A nanobody against an Actinomycetospora peptidyl-prolyl cis-trans isomerase

The nanobody covers a surface of the Actinomycetospora peptidyl-prolyl cis-trans isomerase where strands, helical segments and loops meet. Aromatic and aliphatic side chains cluster there, beside a loop rich in valine and proline and several charged residues. All structures and binding outcomes here are computational predictions, not measurements.

Target sequence: MAVTVENTDDLTRAPGASVTPDTLPNDLDVTDLVVGGGNEAGPRDTVQVQYQGIRVSDGGEFDSSWTRGGQPVEFPLSGVIDGFKLGISGMREGGRRVLVVPPHQGYGARGVPPVIPANAHLVFVVDLVKVN

Starting nanobody: EVQLLESGGGEVQPGGSLRLSCAASGFTISRYIMSWYRQAPGKQREWVSTILPGGSTFYAESVKGRFTISRDNAKNTLYLQMSSLRAEDTAVYYCAKVEMEFVPKRVKRKVYWGQGTLVTVKP

Here is the predicted structure of the unmutated complex.
Amino acid sequence: MAVTVENTDDLTRAPGASVTPDTLPNDLDVTDLVVGGGNEAGPRDTVQVQYQGIRVSDGGEFDSSWTRGGQPVEFPLSGVIDGFKLGISGMREGGRRVLVVPPHQGYGARGVPPVIPANAHLVFVVDLVKVN
Amino acid sequence: EVQLLESGGGEVQPGGSLRLSCAASGFTISRYIMSWYRQAPGKQREWVSTILPGGSTFYAESVKGRFTISRDNAKNTLYLQMSSLRAEDTAVYYCAKVEMEFVPKRVKRKVYWGQGTLVTVKP
């Protein structure tokens, strides 16, 4: 599975993430597109992020902060899905990461019908704007 | 301001067809989850159909094969083509913009409703 990202290093613009069918990782796969220079996020922090989420199964976007007014969204990492928490842990403010989240670190066998199917791999592109 | 205005309801004979429209303003429908729901007298509001930003469509079993959800992005309008209508399809039909927060462990859901349009299938 290959992830293609538009606007790779322009954090003022939405990443245009897309996926090409290939092998799916069994565990969280993390790729830094931009390494930030600011504060580092820990797994118990509250963060402000921009993100895009797509389903690997059909390449469709299921969620995006960019389409909801384009403003960062705040999440306590202790309250989010494991793949998002673990993928953001260790990021620094000003960074952009691609996360490939396997089902067991996402929404598992149940999914979130009809939007997230059962046993879904998800791709997130995450910009870490601020660690609170 | 989010506004959803349904139209196209009315009376129809069994086996007939209707096309419902939902004119949306205040947002671009192609960027959001859009759904149709319905509520029959004395019953809870039930999900009918959903279209995702990417164009994937989903249907309740009770309407599968008879109803088609679609949208016209240039007109910012959602449609529900209904065919082979039955008495049990009699209901007020609601257009909905569905916002879901997926990243939280517990998915949060917010729904913006239209005012509804009545569909009556005659006995």

Numbering is sequential along each chain and follows no antibody scheme. At the start, the binder's CDR3 lies across the aromatic cluster, while CDR2 meets target P114 and V115. Each step compares one replacement in the binder with the current lead, initially the starting design.

F58→W, in CDR2, is strongly disfavored by the calculation. The phenylalanine rests against target P114, whereas the tryptophan variant cannot be placed reliably on the target. The double ring may be too bulky for this spot.

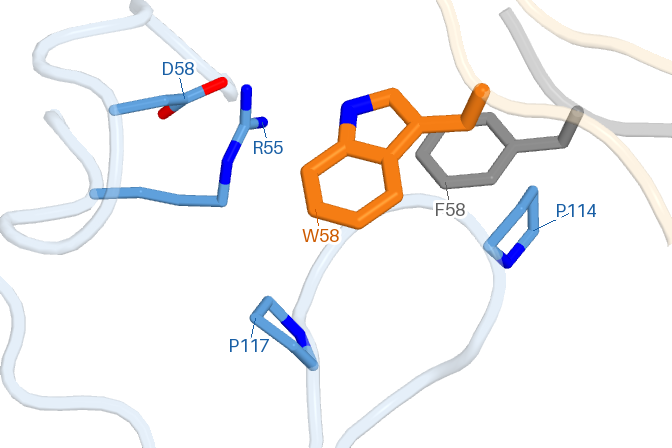
F58→W near target R55, D58, P114 and P117, with the old side chain in gray, the new one in orange and target residues in blue. The close-ups each come from a single predicted structure, whose polar contacts are dashed; the discussion ignores those that don't recur across predictions.

The calculation disfavors Y32→H, in CDR1. Tyrosine only grazes target T67, and histidine makes no lasting contact. So small a change at the interface does not readily explain the result.

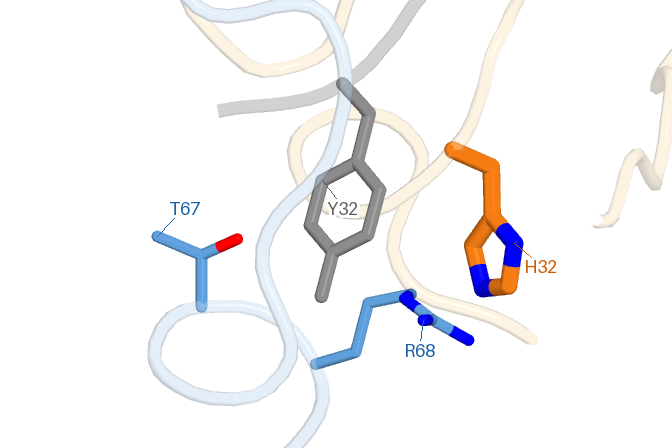
Y32→H beside target T67 and R68.

L52→F, in CDR2, is heavily disfavored. Leucine lies against target V115, a good match between two branched nonpolar side chains. With phenylalanine the model settles on no dependable complex, perhaps because a rigid ring cannot fit the same space.

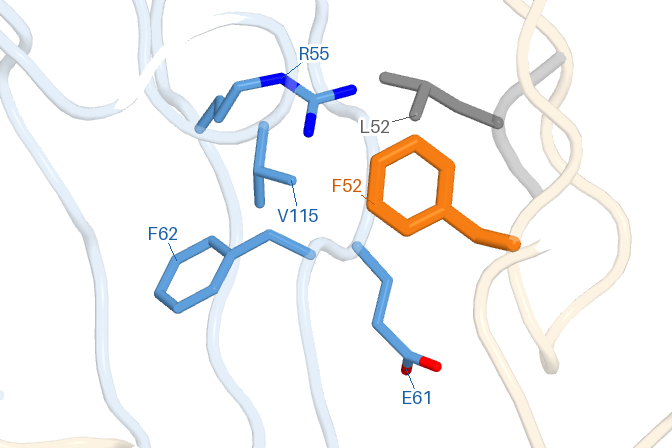
L52→F with target R55, E61, F62 and V115.

M100→Y, in CDR3, is favored by the calculation and enters the current lead. Methionine merely brushes target D63, R68 and V112, while tyrosine settles against V112 and V115. Its broad ring probably covers these valines better than a flexible chain does. The gain comes even though binder P104 loosens its contact with target F75.

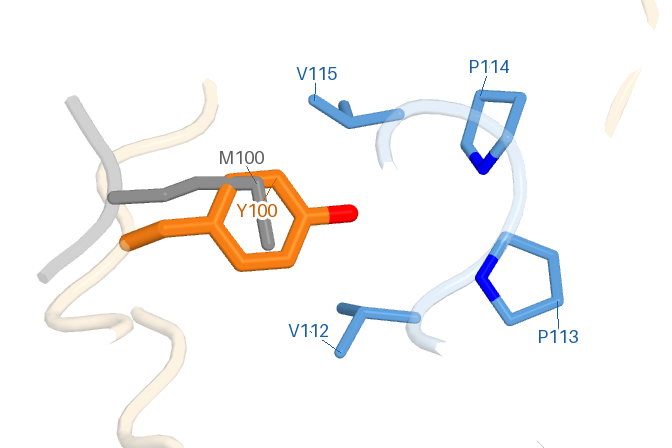
M100→Y with target V112, P113, P114 and V115.

The calculation strongly disfavors V103→Y, also in CDR3. Valine sits among target Y51, F75, V80 and F84, and its backbone hydrogen-bonds to that of target I81. The tyrosine variant has no trustworthy placement. A long ring with a polar tip may not fit this hydrophobic pocket without displacing the backbone.

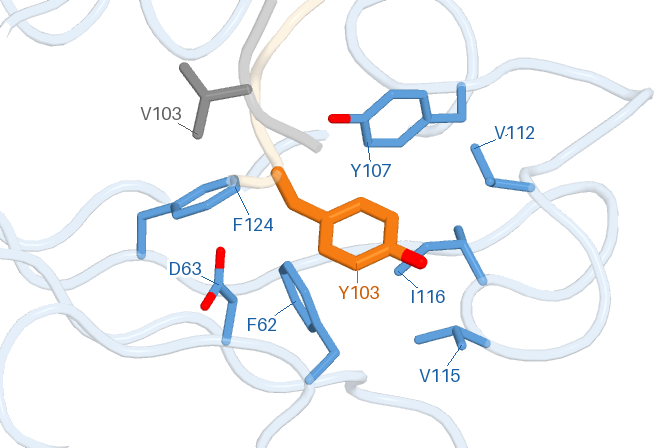
V103→Y with target F62, D63, Y107, I116 and F124.

T50→S, in CDR2, is disfavored by a wide margin. Threonine touches target P114, and with serine the binding arrangement becomes uncertain. Serine keeps the hydroxyl but lacks the methyl group, which may support either the proline contact or the local shape of the binder.

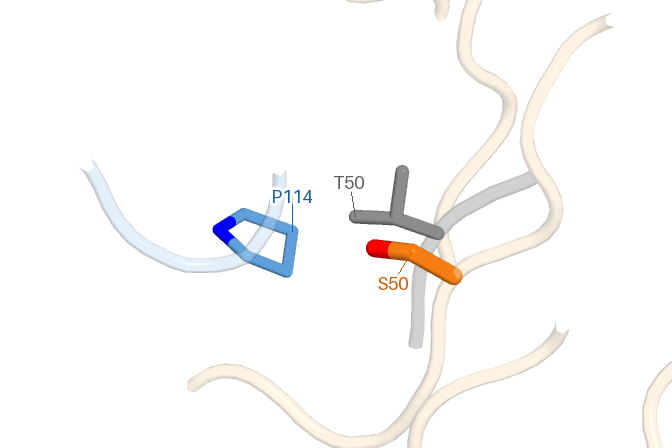
T50→S beside target P114.

The calculation favors P104→Y, in CDR3, and it is carried forward with Y100. Proline makes only glancing contact with target F75, G79, V80 and I81. Tyrosine lies against F75, and its backbone hydrogen-bonds to target Y107, while binder F102 loses its own backbone bond to that residue. Both the aromatic contact and the release of proline's backbone constraint could contribute.

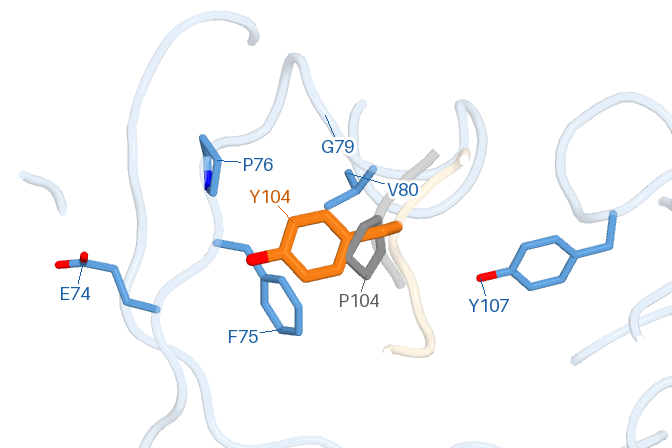
P104→Y with target F75, P76, G79, V80 and Y107.

F102→W, in CDR3, is neither favored nor disfavored, so the current lead keeps phenylalanine. Both residues nestle among target F62, D63, Y107, V112, V115 and I116. Tryptophan adds a hydrogen bond to the backbone of F62 without a clear predicted benefit. The site appears to have room for the larger ring.

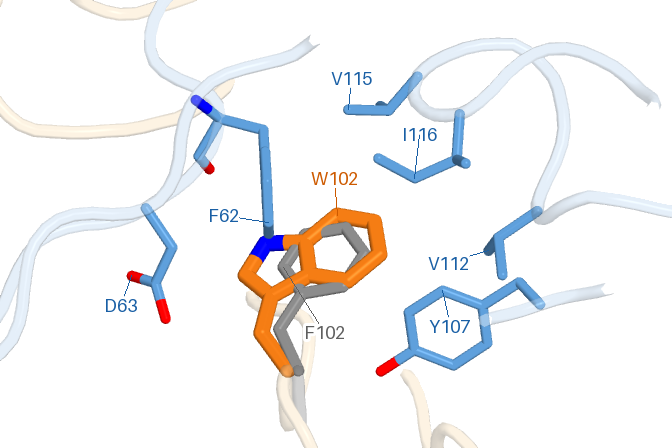
F102→W among target F62, D63, Y107, V112, V115 and I116.

At the same position, F102→M is strongly disfavored by the calculation. Methionine reaches target F62, D63, V112, V115 and I116 but loses Y107. A thin, flexible chain probably fills this space less well than a broad ring, even when it touches most of the same neighbors.

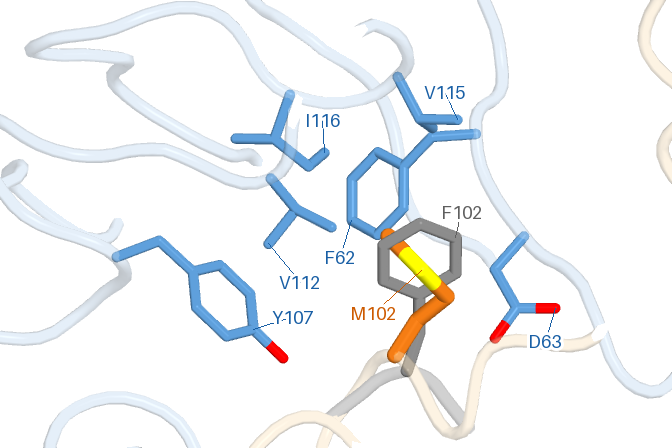
F102→M with target F62, D63, Y107, V112, V115 and I116.

The calculation heavily disfavors F102→H. Phenylalanine spans the space between target F62 and the valine-rich loop, whereas histidine yields no reliable complex. Its ring is smaller and more polar, which suggests that aromatic character alone is not enough here.

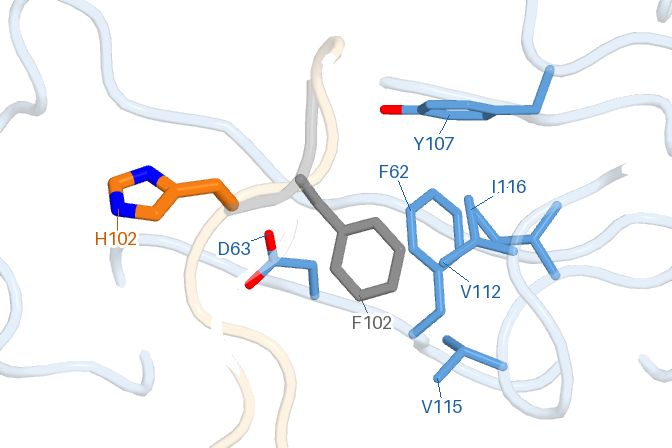
F102→H alongside target F62, D63, Y107, V112, V115 and I116.

Back in CDR2, F58→Y is disfavored. The residue gives up its contact with target P114, leans on target R55, and forms hydrogen bonds to target R55 and D58. These bonds may not repay the cost of taking water away from the charged groups, and the hydroxyl also adds length.

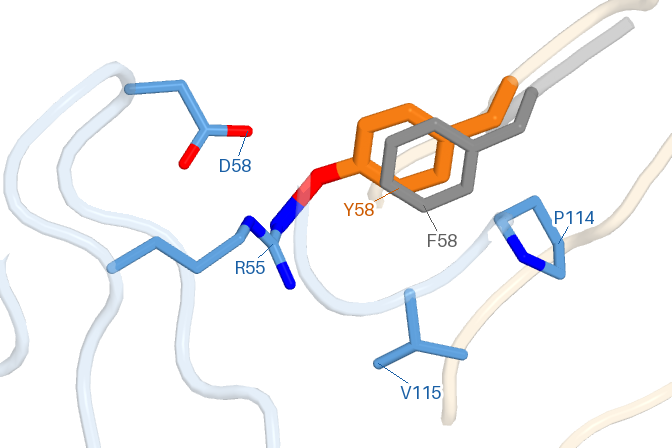
F58→Y near target R55, D58, P114 and V115.

V107→P, in CDR3, is disfavored by the calculation. Both side chains contact target Y107 and V112. Elsewhere, binder R31 gains contact with target T67, binder I33 meets target V115, and binder S56 hydrogen-bonds to target D58, while framework W47 of the binder loses target P114. Proline may shift how the nanobody sits, but the contacts give no clear reason for the outcome.

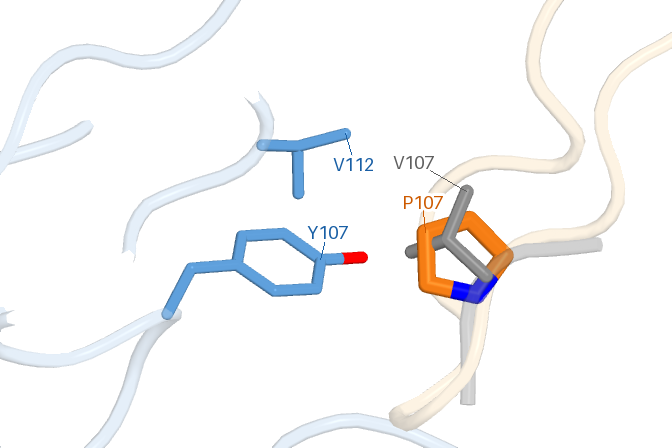
V107→P against target Y107 and V112.

The calculation disfavors F102→L, in CDR3. Leucine retains target D63 and V112 but loses F62, Y107, V115 and I116, as might be expected of a smaller side chain. The contacts do not explain why it costs less than methionine, which preserves more of them.

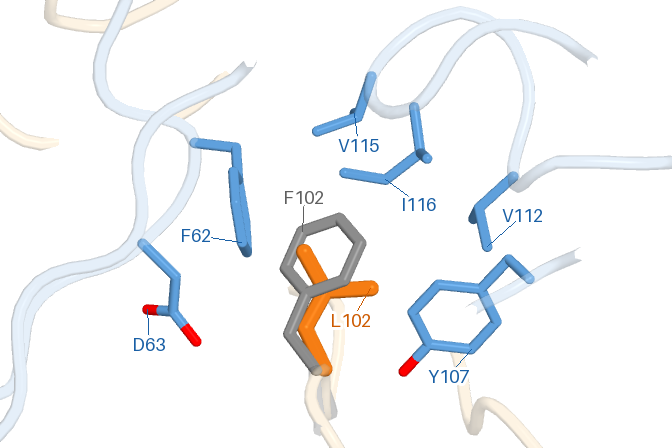
F102→L with target F62, D63, Y107, V112, V115 and I116.

F58→L, in CDR2, is favored by the calculation and joins Y100 and Y104 in the current lead. Leucine rests on target R55 instead of P114. Binder I33 also gains contact with target V115, while binder T50 loses target P114. A smaller nonpolar side chain may suit the aliphatic part of the arginine and let this face of the nanobody settle differently.

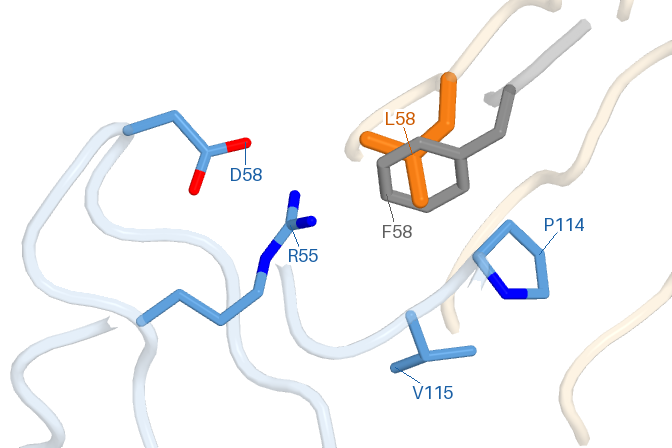
F58→L near target R55, D58, P114 and V115.

At that position, L58→W is strongly disfavored. The contact with target R55 disappears, and tryptophan finds no stable partner on the target. This agrees with the earlier F58→W step and suggests that bulk is poorly tolerated here.

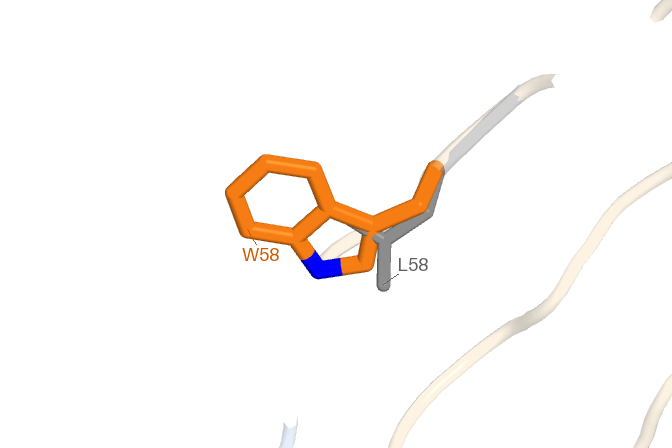
L58→W with the old binder laid onto the new pose and no target residue close enough to be drawn.

The calculation is about neutral on V103→L, in CDR3, so valine stays. Leucine keeps the contacts with target F75, F84 and F124 and the backbone hydrogen bonds to target I81 and Y107, and it also reaches target Y51. Elsewhere, binder L52 trades target V115 for F62, binder I33 loses target V115, and binder F102 loses target Y107. These gains and losses may cancel.

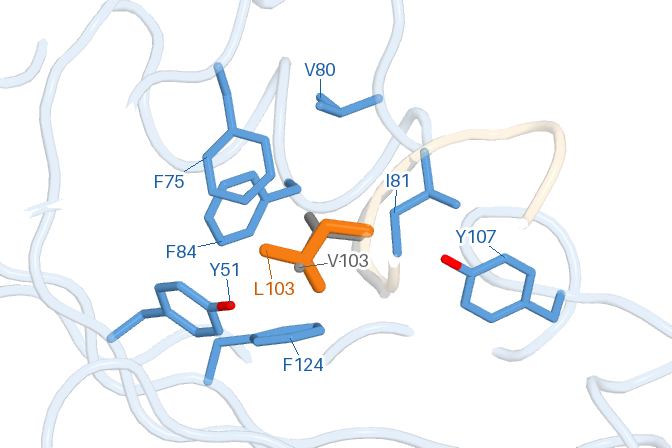
V103→L among target Y51, F75, I81, F84, Y107 and F124.

The best design of the series carries F58→L/M100→Y/P104→Y. The calculation strongly favors it over the start and predicts its interface with confidence.

Final nanobody: EVQLLESGGGEVQPGGSLRLSCAASGFTISRYIMSWYRQAPGKQREWVSTILPGGSTLYAESVKGRFTISRDNAKNTLYLQMSSLRAEDTAVYYCAKVEYEFVYKRVKRKVYWGQGTLVTVKP

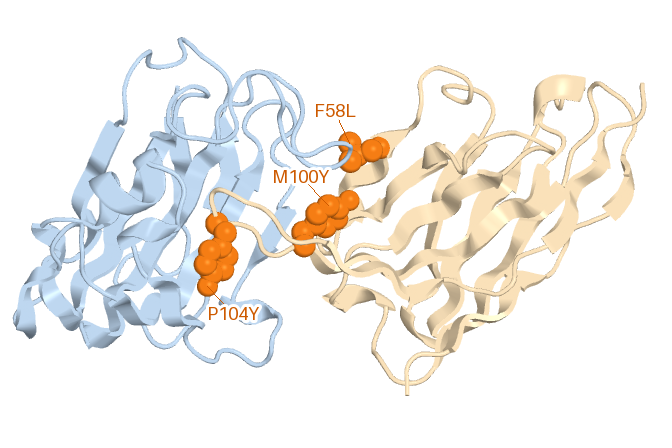
The whole final complex, with the target in pale blue, the binder in pale orange and the side chains that differ from the start as orange spheres.

Against this target, the predictions favor a largely hydrophobic interface carried by CDR3. Binder position 102 does best with a large nonpolar ring, phenylalanine or tryptophan, between target F62 and the valine-rich loop. Position 103 suits valine or leucine against target F75, F84 and F124, with its backbone bonded to target I81. Tyrosines are favored on either side, at 100 over target V112 and V115 and at 104 against target F75 and P76. Valine is preferred to proline at binder position 107. Binder K105 adds a backbone hydrogen bond to target G79 and a salt bridge to target D82, though it lies near the like charge of target K85 and no step tests it.

In CDR2, the predictions favor moderate size: threonine at 50, leucine at 52 against target V115, and leucine at 58 against target R55. They argue against aromatic bulk at binder positions 52, 58 and 103, smaller or more polar side chains at 102, serine at 50 and histidine at 32. Extra side-chain hydrogen bonds bring no predicted gain at 58 or 102, so nonpolar fit appears to be the better guide on this surface.